The target was a type II bacterial toxin-antitoxin system ParE-like toxin domain-containing protein.

Target sequence: MKIFQMMRFKNYAKKLPRHFQQVVLDAVEDIMANPDAGELKKGDLAGFRVHKFTMGRQLILMAYKVENDSLVLYQAGPHENFYKNLKRYLKEIGG

Starting nanobody (VHH), numbered sequentially along the chain: QVQLQESGGGLVQAGGSLRLSCAASAAISRFDAMGWYRQAPGKERAAAAAALRGRVFYAADSVKGRFTISRDNAKNTVYLQMNSLKPEDTAVYYCAALSLFGDDPAYWGQGTQVTVSS

All structures and outcomes here were computed rather than measured, with each substitution's effect inferred from a model's assessment of the interface.

The first variant combined Arg55→Lys in the binder's CDR2 with Phe101→Gln in CDR3, and predicted affinity fell relative to the starting design. Arg55 had only grazed the target's Glu29 and Ala33, whereas Phe101 had nestled among target residues Gln5, Phe9, Ala13, Gln21, Val24 and Leu25. The variant could not be placed reliably on the target. A polar amide is a poor replacement for a ring in such a largely hydrophobic pocket, which makes Gln101 the likelier cause, though the pairing left that unproven.

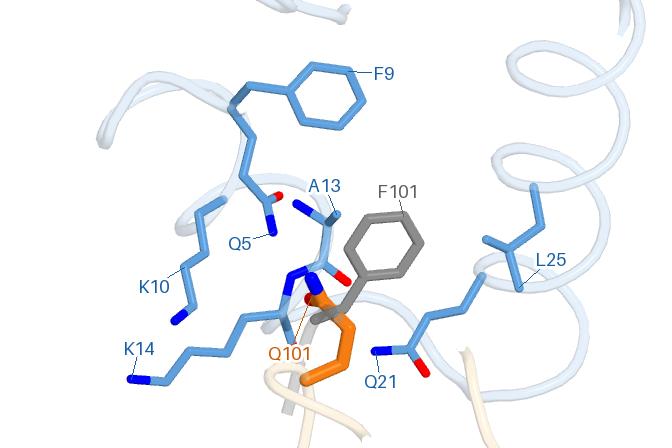
Phe101→Gln overlaid on the earlier pose near target Phe9, Ala13 and Leu25, with the old side chain gray, the new one orange and target residues blue. The close-ups each come from a single predicted structure, whose polar contacts are dashed; the text counts only contacts that most of the models share.

Phe31→Tyr in CDR1, together with Arg55→Trp, also underperformed the starting design in silico. Both original residues were peripheral, with Phe31 just brushing the target's Arg18. The substitutions added a hydroxyl at one site and swapped a flexible cation for a bulky ring at the other. No dependable binding mode emerged, and the faint original contacts did not explain why.

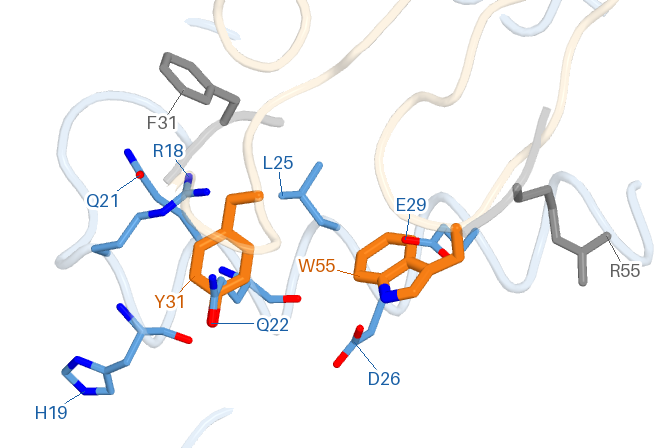
Arg55→Trp and Phe31→Tyr superimposed on the earlier pose, with target Arg18, Gln22, Asp26 and Glu29.

With Arg55→Ile and Leu100→Tyr, predicted binding was weaker than at the start. Leu100, in CDR3, had hydrogen-bonded through its backbone to the target's Gln5, while the variant's position on the target was uncertain. Tyrosine can make the same backbone bond in principle, so its bulk may have disturbed the loop. Removing the positive charge near the target's Glu29 could equally have contributed.

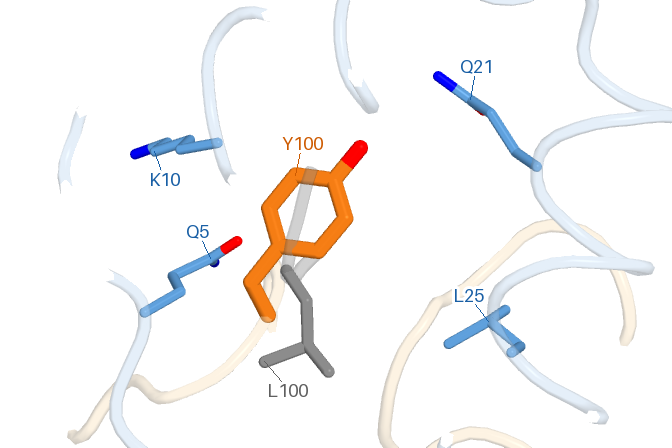
Leu100→Tyr mapped onto the earlier pose, alongside target Gln5, Lys10, Gln21 and Leu25.

Pairing Phe31→His with Phe57→Gly decreased predicted affinity. Phe31 had contributed little direct contact, but Phe57 in CDR2 had rested against the target's Met32. Glycine offers no side chain to cover a methionine and makes the backbone more flexible. That could account for the lack of a well-defined complex, although His31 could not be ruled out.

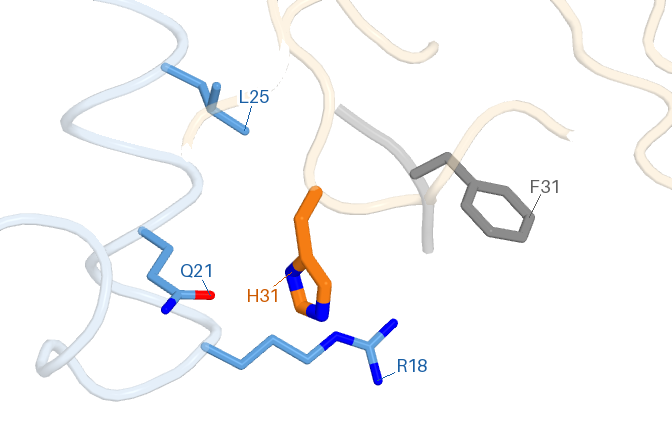
Phe31→His with target Arg18, Gln21 and Leu25.

Gly102→Phe, alone in CDR3, was predicted to diminish binding, so the starting design remained the running best. Gly102 had made no persistent target contact, and the phenylalanine version found no convincing placement. The position lies between the binder's Phe101 and Asp103, the latter salt-bridged to the target's Lys14. A large ring may have been hard to fit without displacing those neighbors.

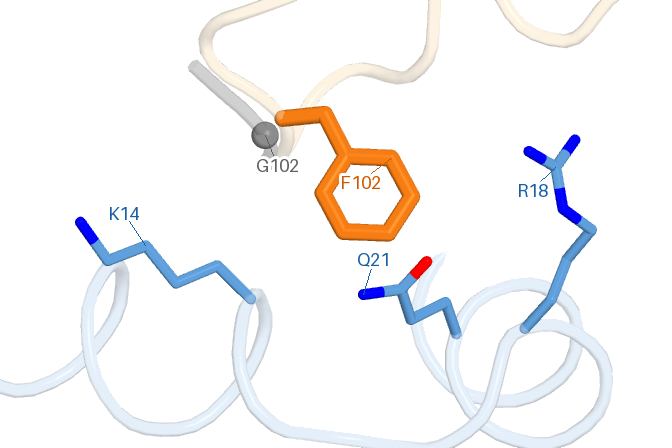
Gly102→Phe with target Lys14, Arg18 and Gln21.

Two CDR3 substitutions, Leu98→Ser and Gly102→Ser, raised predicted affinity sharply, and both were carried into the new running best. Position 98 had no lasting target contact before or after, but Ser102 made a backbone hydrogen bond to the target's Lys10 that glycine had lacked. Elsewhere, the binder's Asp103 now lay against target Lys14, and its Arg53 gained a hydrogen bond to target Gln22. Since the Lys10 bond used the backbone, the benefit may have come from a better loop shape, with neither serine separately creditable.

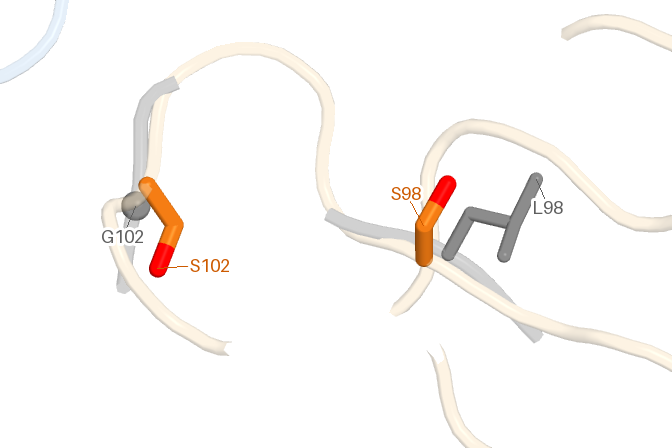
Gly102→Ser and Leu98→Ser, with no target residue close enough to be drawn.

Arg55→Asn with Ser102→Glu greatly underperformed this new running best in silico. By then Arg55 formed a salt bridge with the target's Glu29, which neutral asparagine cannot reproduce. Glutamate might seem suited to the nearby target lysines, but it is longer than serine and added a charge right beside the binder's Asp103. Either change could have unsettled the complex, which was too uncertain to show whether the bond to Lys10 survived.

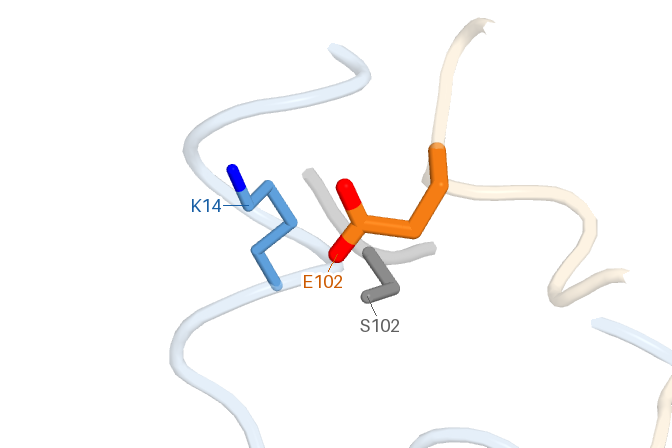
Ser102→Glu with target Lys14.

Predicted affinity fell steeply with Asp32→Trp in CDR1 plus Phe101→Gln. Asp32 had formed a salt bridge with the target's Arg18 while touching its Leu25, and tryptophan replaced that small acid with a large neutral ring. Glutamine again took the aromatic side chain away from the pocket around target Phe9 and Val24. No reliable arrangement was found, and both substitutions were plausible causes.

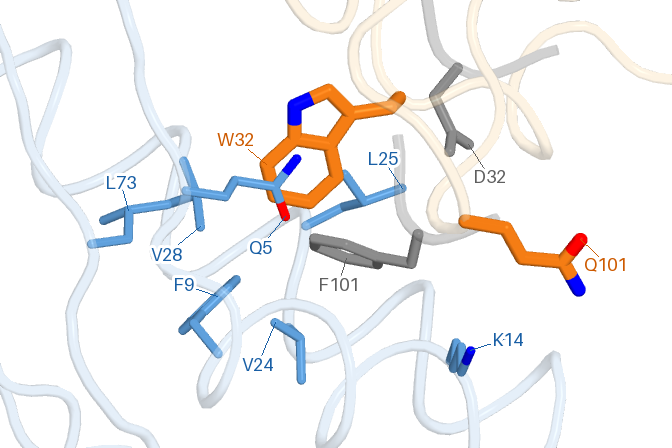
Phe101→Gln and Asp32→Trp with target Phe9, Val24, Leu25 and Val28.

Arg53→Thr, a single change in CDR2, made predicted binding much weaker. Arg53 had reached along a target helix, hydrogen-bonding to Gln22, lying against Leu25 and forming salt bridges with Asp26 and Glu29. The threonine variant had no clear docking position. Being short and uncharged, threonine presumably could neither span that surface nor complement its acids.

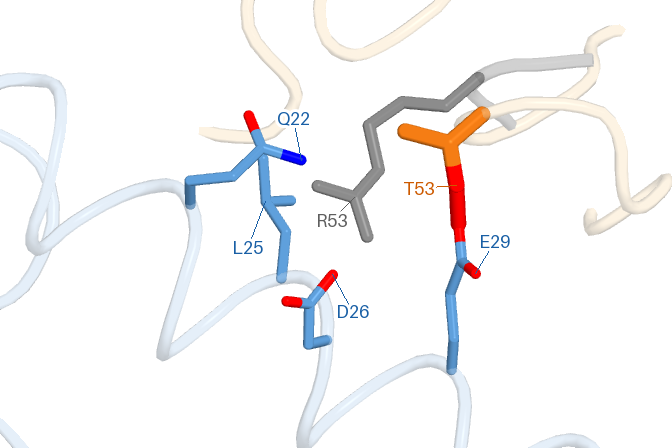
Arg53→Thr with target Gln22, Leu25, Asp26 and Glu29.

On its own, Phe101→Asp caused a large decrease in predicted affinity and left the binding mode unresolved. Aspartate is too small to fill the space among the target's Phe9, Ala13, Val24 and Leu25, and burying its charge there would be costly. This variant isolated the position's importance. Together with the glutamine variants, it suggested that the pocket needs a large hydrophobic side chain.

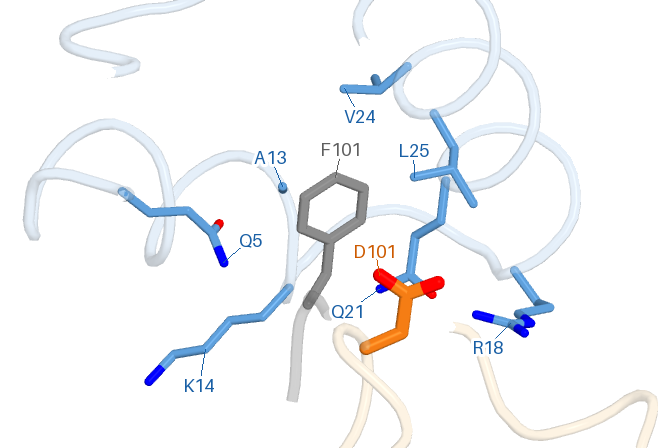
Phe101→Asp laid over the earlier pose, with target Gln5, Ala13, Val24 and Leu25.

Arg53→Lys was predicted to diminish binding severely. It preserved the positive charge facing the target's Asp26 and Glu29, yet gave no trustworthy complex. Arginine's flat guanidinium group reaches farther than lysine's amine and can donate hydrogen bonds in several directions. Taken with threonine, this implied that engaging those acids and target Gln22 together depended on geometry as well as charge.

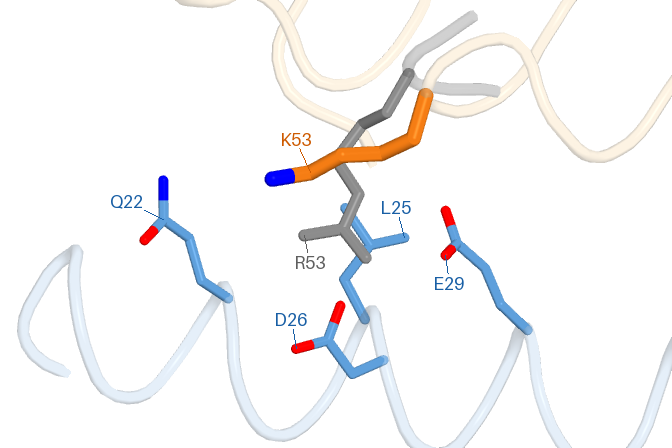
Arg53→Lys with target Gln22, Leu25, Asp26 and Glu29.

For Leu52→Ile and Arg55→Val, both in CDR2, predicted binding was far weaker than for the running best. Leu52 had leaned on the target's Leu25 and Glu29, and Arg55 had paired with that same glutamate. Valine removed the charge, and both new residues branch close to the backbone, which may have strained the loop. With the variant's placement in doubt, these effects could not be separated.

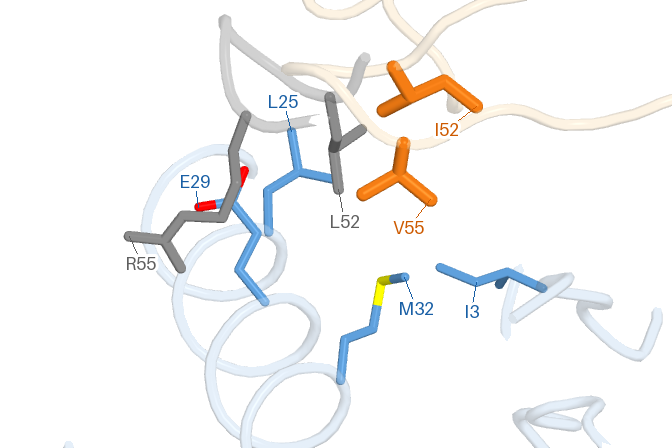
Leu52→Ile and Arg55→Val with target Ile3, Leu25, Glu29 and Met32.

Combining Leu52→Arg with Phe57→Thr sent predicted affinity down sharply. Arginine put a long, charged side chain where leucine had covered the target's Leu25. Phe57 had contacted target Met32 and shared a main-chain hydrogen bond with target Met1, and threonine offered much less nonpolar surface. The modelled complex was unreliable, plausibly because hydrophobic contact suffered at one or both sites.

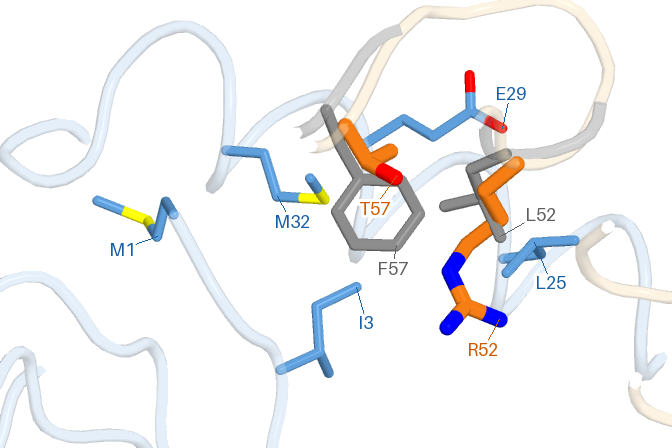
Leu52→Arg and Phe57→Thr placed on the earlier pose, with target Met1, Ile3, Leu25, Glu29 and Met32.

Phe57→Leu with Ser99→Asn outperformed the running best in silico, and both were kept. Leu57 retained the main-chain bond to the target's Met1 and the contact with Met32, and also reached Ile3. In CDR3, Asn99 hydrogen-bonded to target Arg18, where serine had made no consistent contact. The binder's Arg55 also settled against Met32, while its Leu52 lost touch with Glu29. Either substitution could have driven the gain, but position 57 evidently did not need an aromatic ring.

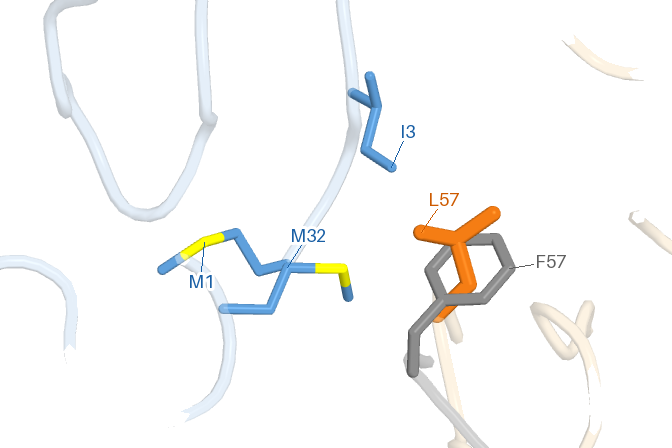
Phe57→Leu with target Met1, Ile3 and Met32.

Leu52→Phe together with Asp103→Ile decreased predicted affinity substantially. Where leucine had touched only the target's Leu25, Phe52 also reached Ile3, Val28, Glu29 and Met32. The binder's Arg55 and Leu100 picked up contacts with target Ala33 and Leu25, respectively. However, Ile103 merely rested against target Lys14, giving up aspartate's salt bridges to Lys10 and Lys14, and the binder's Phe101 lost a backbone hydrogen bond to target Gln21. The polar losses may have outweighed the extra packing, or the larger ring may itself have shifted the fit.

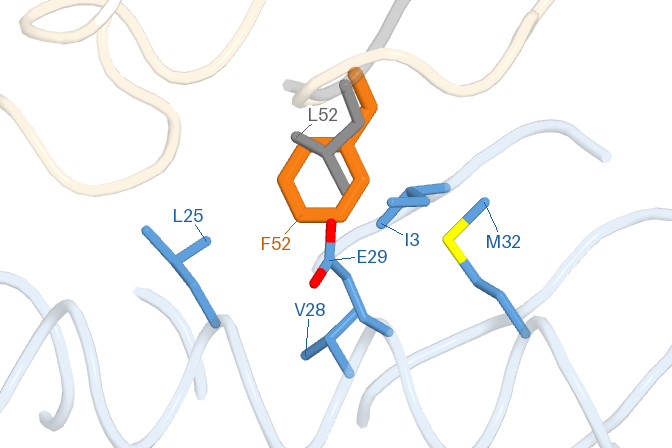
Leu52→Phe with target Ile3, Leu25, Val28, Glu29 and Met32.

Predicted affinity increased with Met34→Val in CDR1 and Ala106→Pro in CDR3, and this variant became the running best. Neither position engaged the target consistently before or after, so the contacts did not explain the gain. Proline restricts the backbone and valine could alter packing beneath CDR1, so either might have helped hold the loops in place.

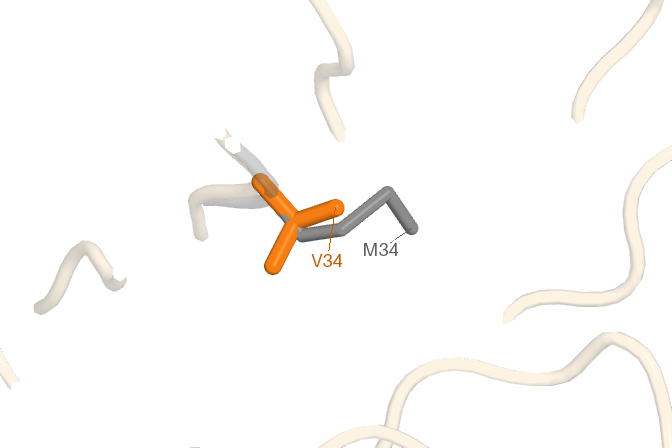
Met34→Val, with no target residue near enough to appear.

Ala33→Val, alone in CDR1, was predicted to boost binding further and was carried forward. Neither alanine nor valine made a stable target contact. The larger, branched side chain may have supported the neighboring Asp32 or adjacent binder loops, but the contacts offered no direct explanation.

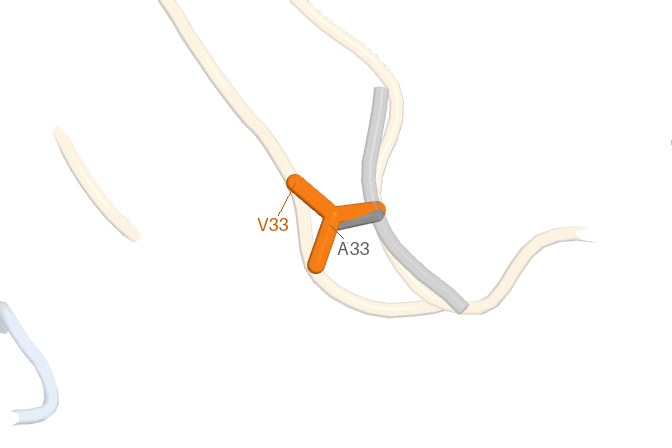
Ala33→Val, with no target residue within drawing range.

Val56→Glu in CDR2 left predicted affinity essentially unchanged, and the running best stayed as it was. Valine had only skimmed the target's Met1 and Met32, while Glu56 formed a main-chain hydrogen bond with Met1. That bond did not involve the acidic side chain, suggesting that this position tolerated a charge without benefiting from it.

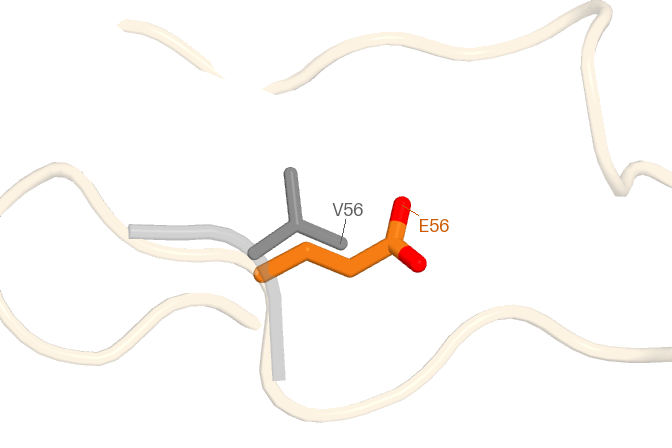
Val56→Glu, with no target residue close enough to show.

The best design overall was therefore the Ala33→Val variant, which also carried Met34→Val, Phe57→Leu, Leu98→Ser, Ser99→Asn, Gly102→Ser and Ala106→Pro. Its predicted binding was far stronger than the starting design's, and its interface was modelled with confidence.

Final sequence: QVQLQESGGGLVQAGGSLRLSCAASAAISRFDVVGWYRQAPGKERAAAAAALRGRVLYAADSVKGRFTISRDNAKNTVYLQMNSLKPEDTAVYYCAASNLFSDDPPYWGQGTQVTVSS

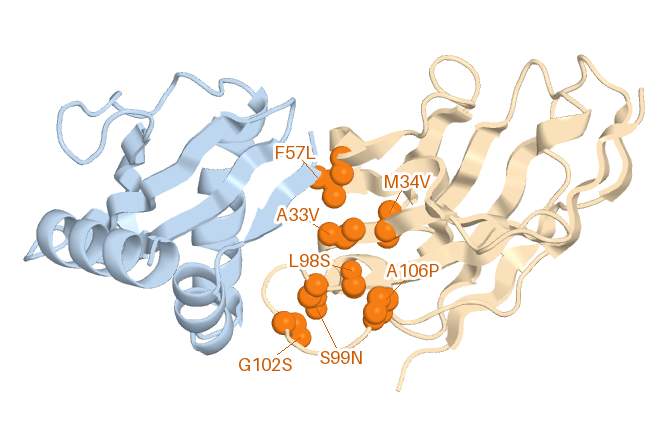
The whole final complex, with the target pale blue, the binder pale orange and side chains that differ from the start as orange spheres.

For this target, the predictions favored a hydrophobic anchor flanked by well-matched charges. The clearest preferences were the binder's Phe101, in the pocket around target Phe9, Ala13, Val24 and Leu25, and its Arg53, facing target Gln22, Asp26 and Glu29. Evidence from paired substitutions also supported acids at binder positions 32 and 103, opposite target Arg18 and Lys10/Lys14 respectively. The best design had leucines at 52 and 57 covering target Leu25, Ile3 and Met32, Asn99 bonding to target Arg18, and a small serine at 102 whose backbone reached target Lys10. Away from direct contact, Val33 was favored, as was the combination of Val34 and Pro106.

The predictions argued against small polar or charged residues at binder position 101, even the conservative lysine at 53, and a bulky ring at 102. Less certainly, they discouraged glycine or threonine at 57 and replacing Arg55, since those changes never came alone. Extra hydrophobic contact was also no guarantee of stronger predicted binding when salt bridges were lost along with it.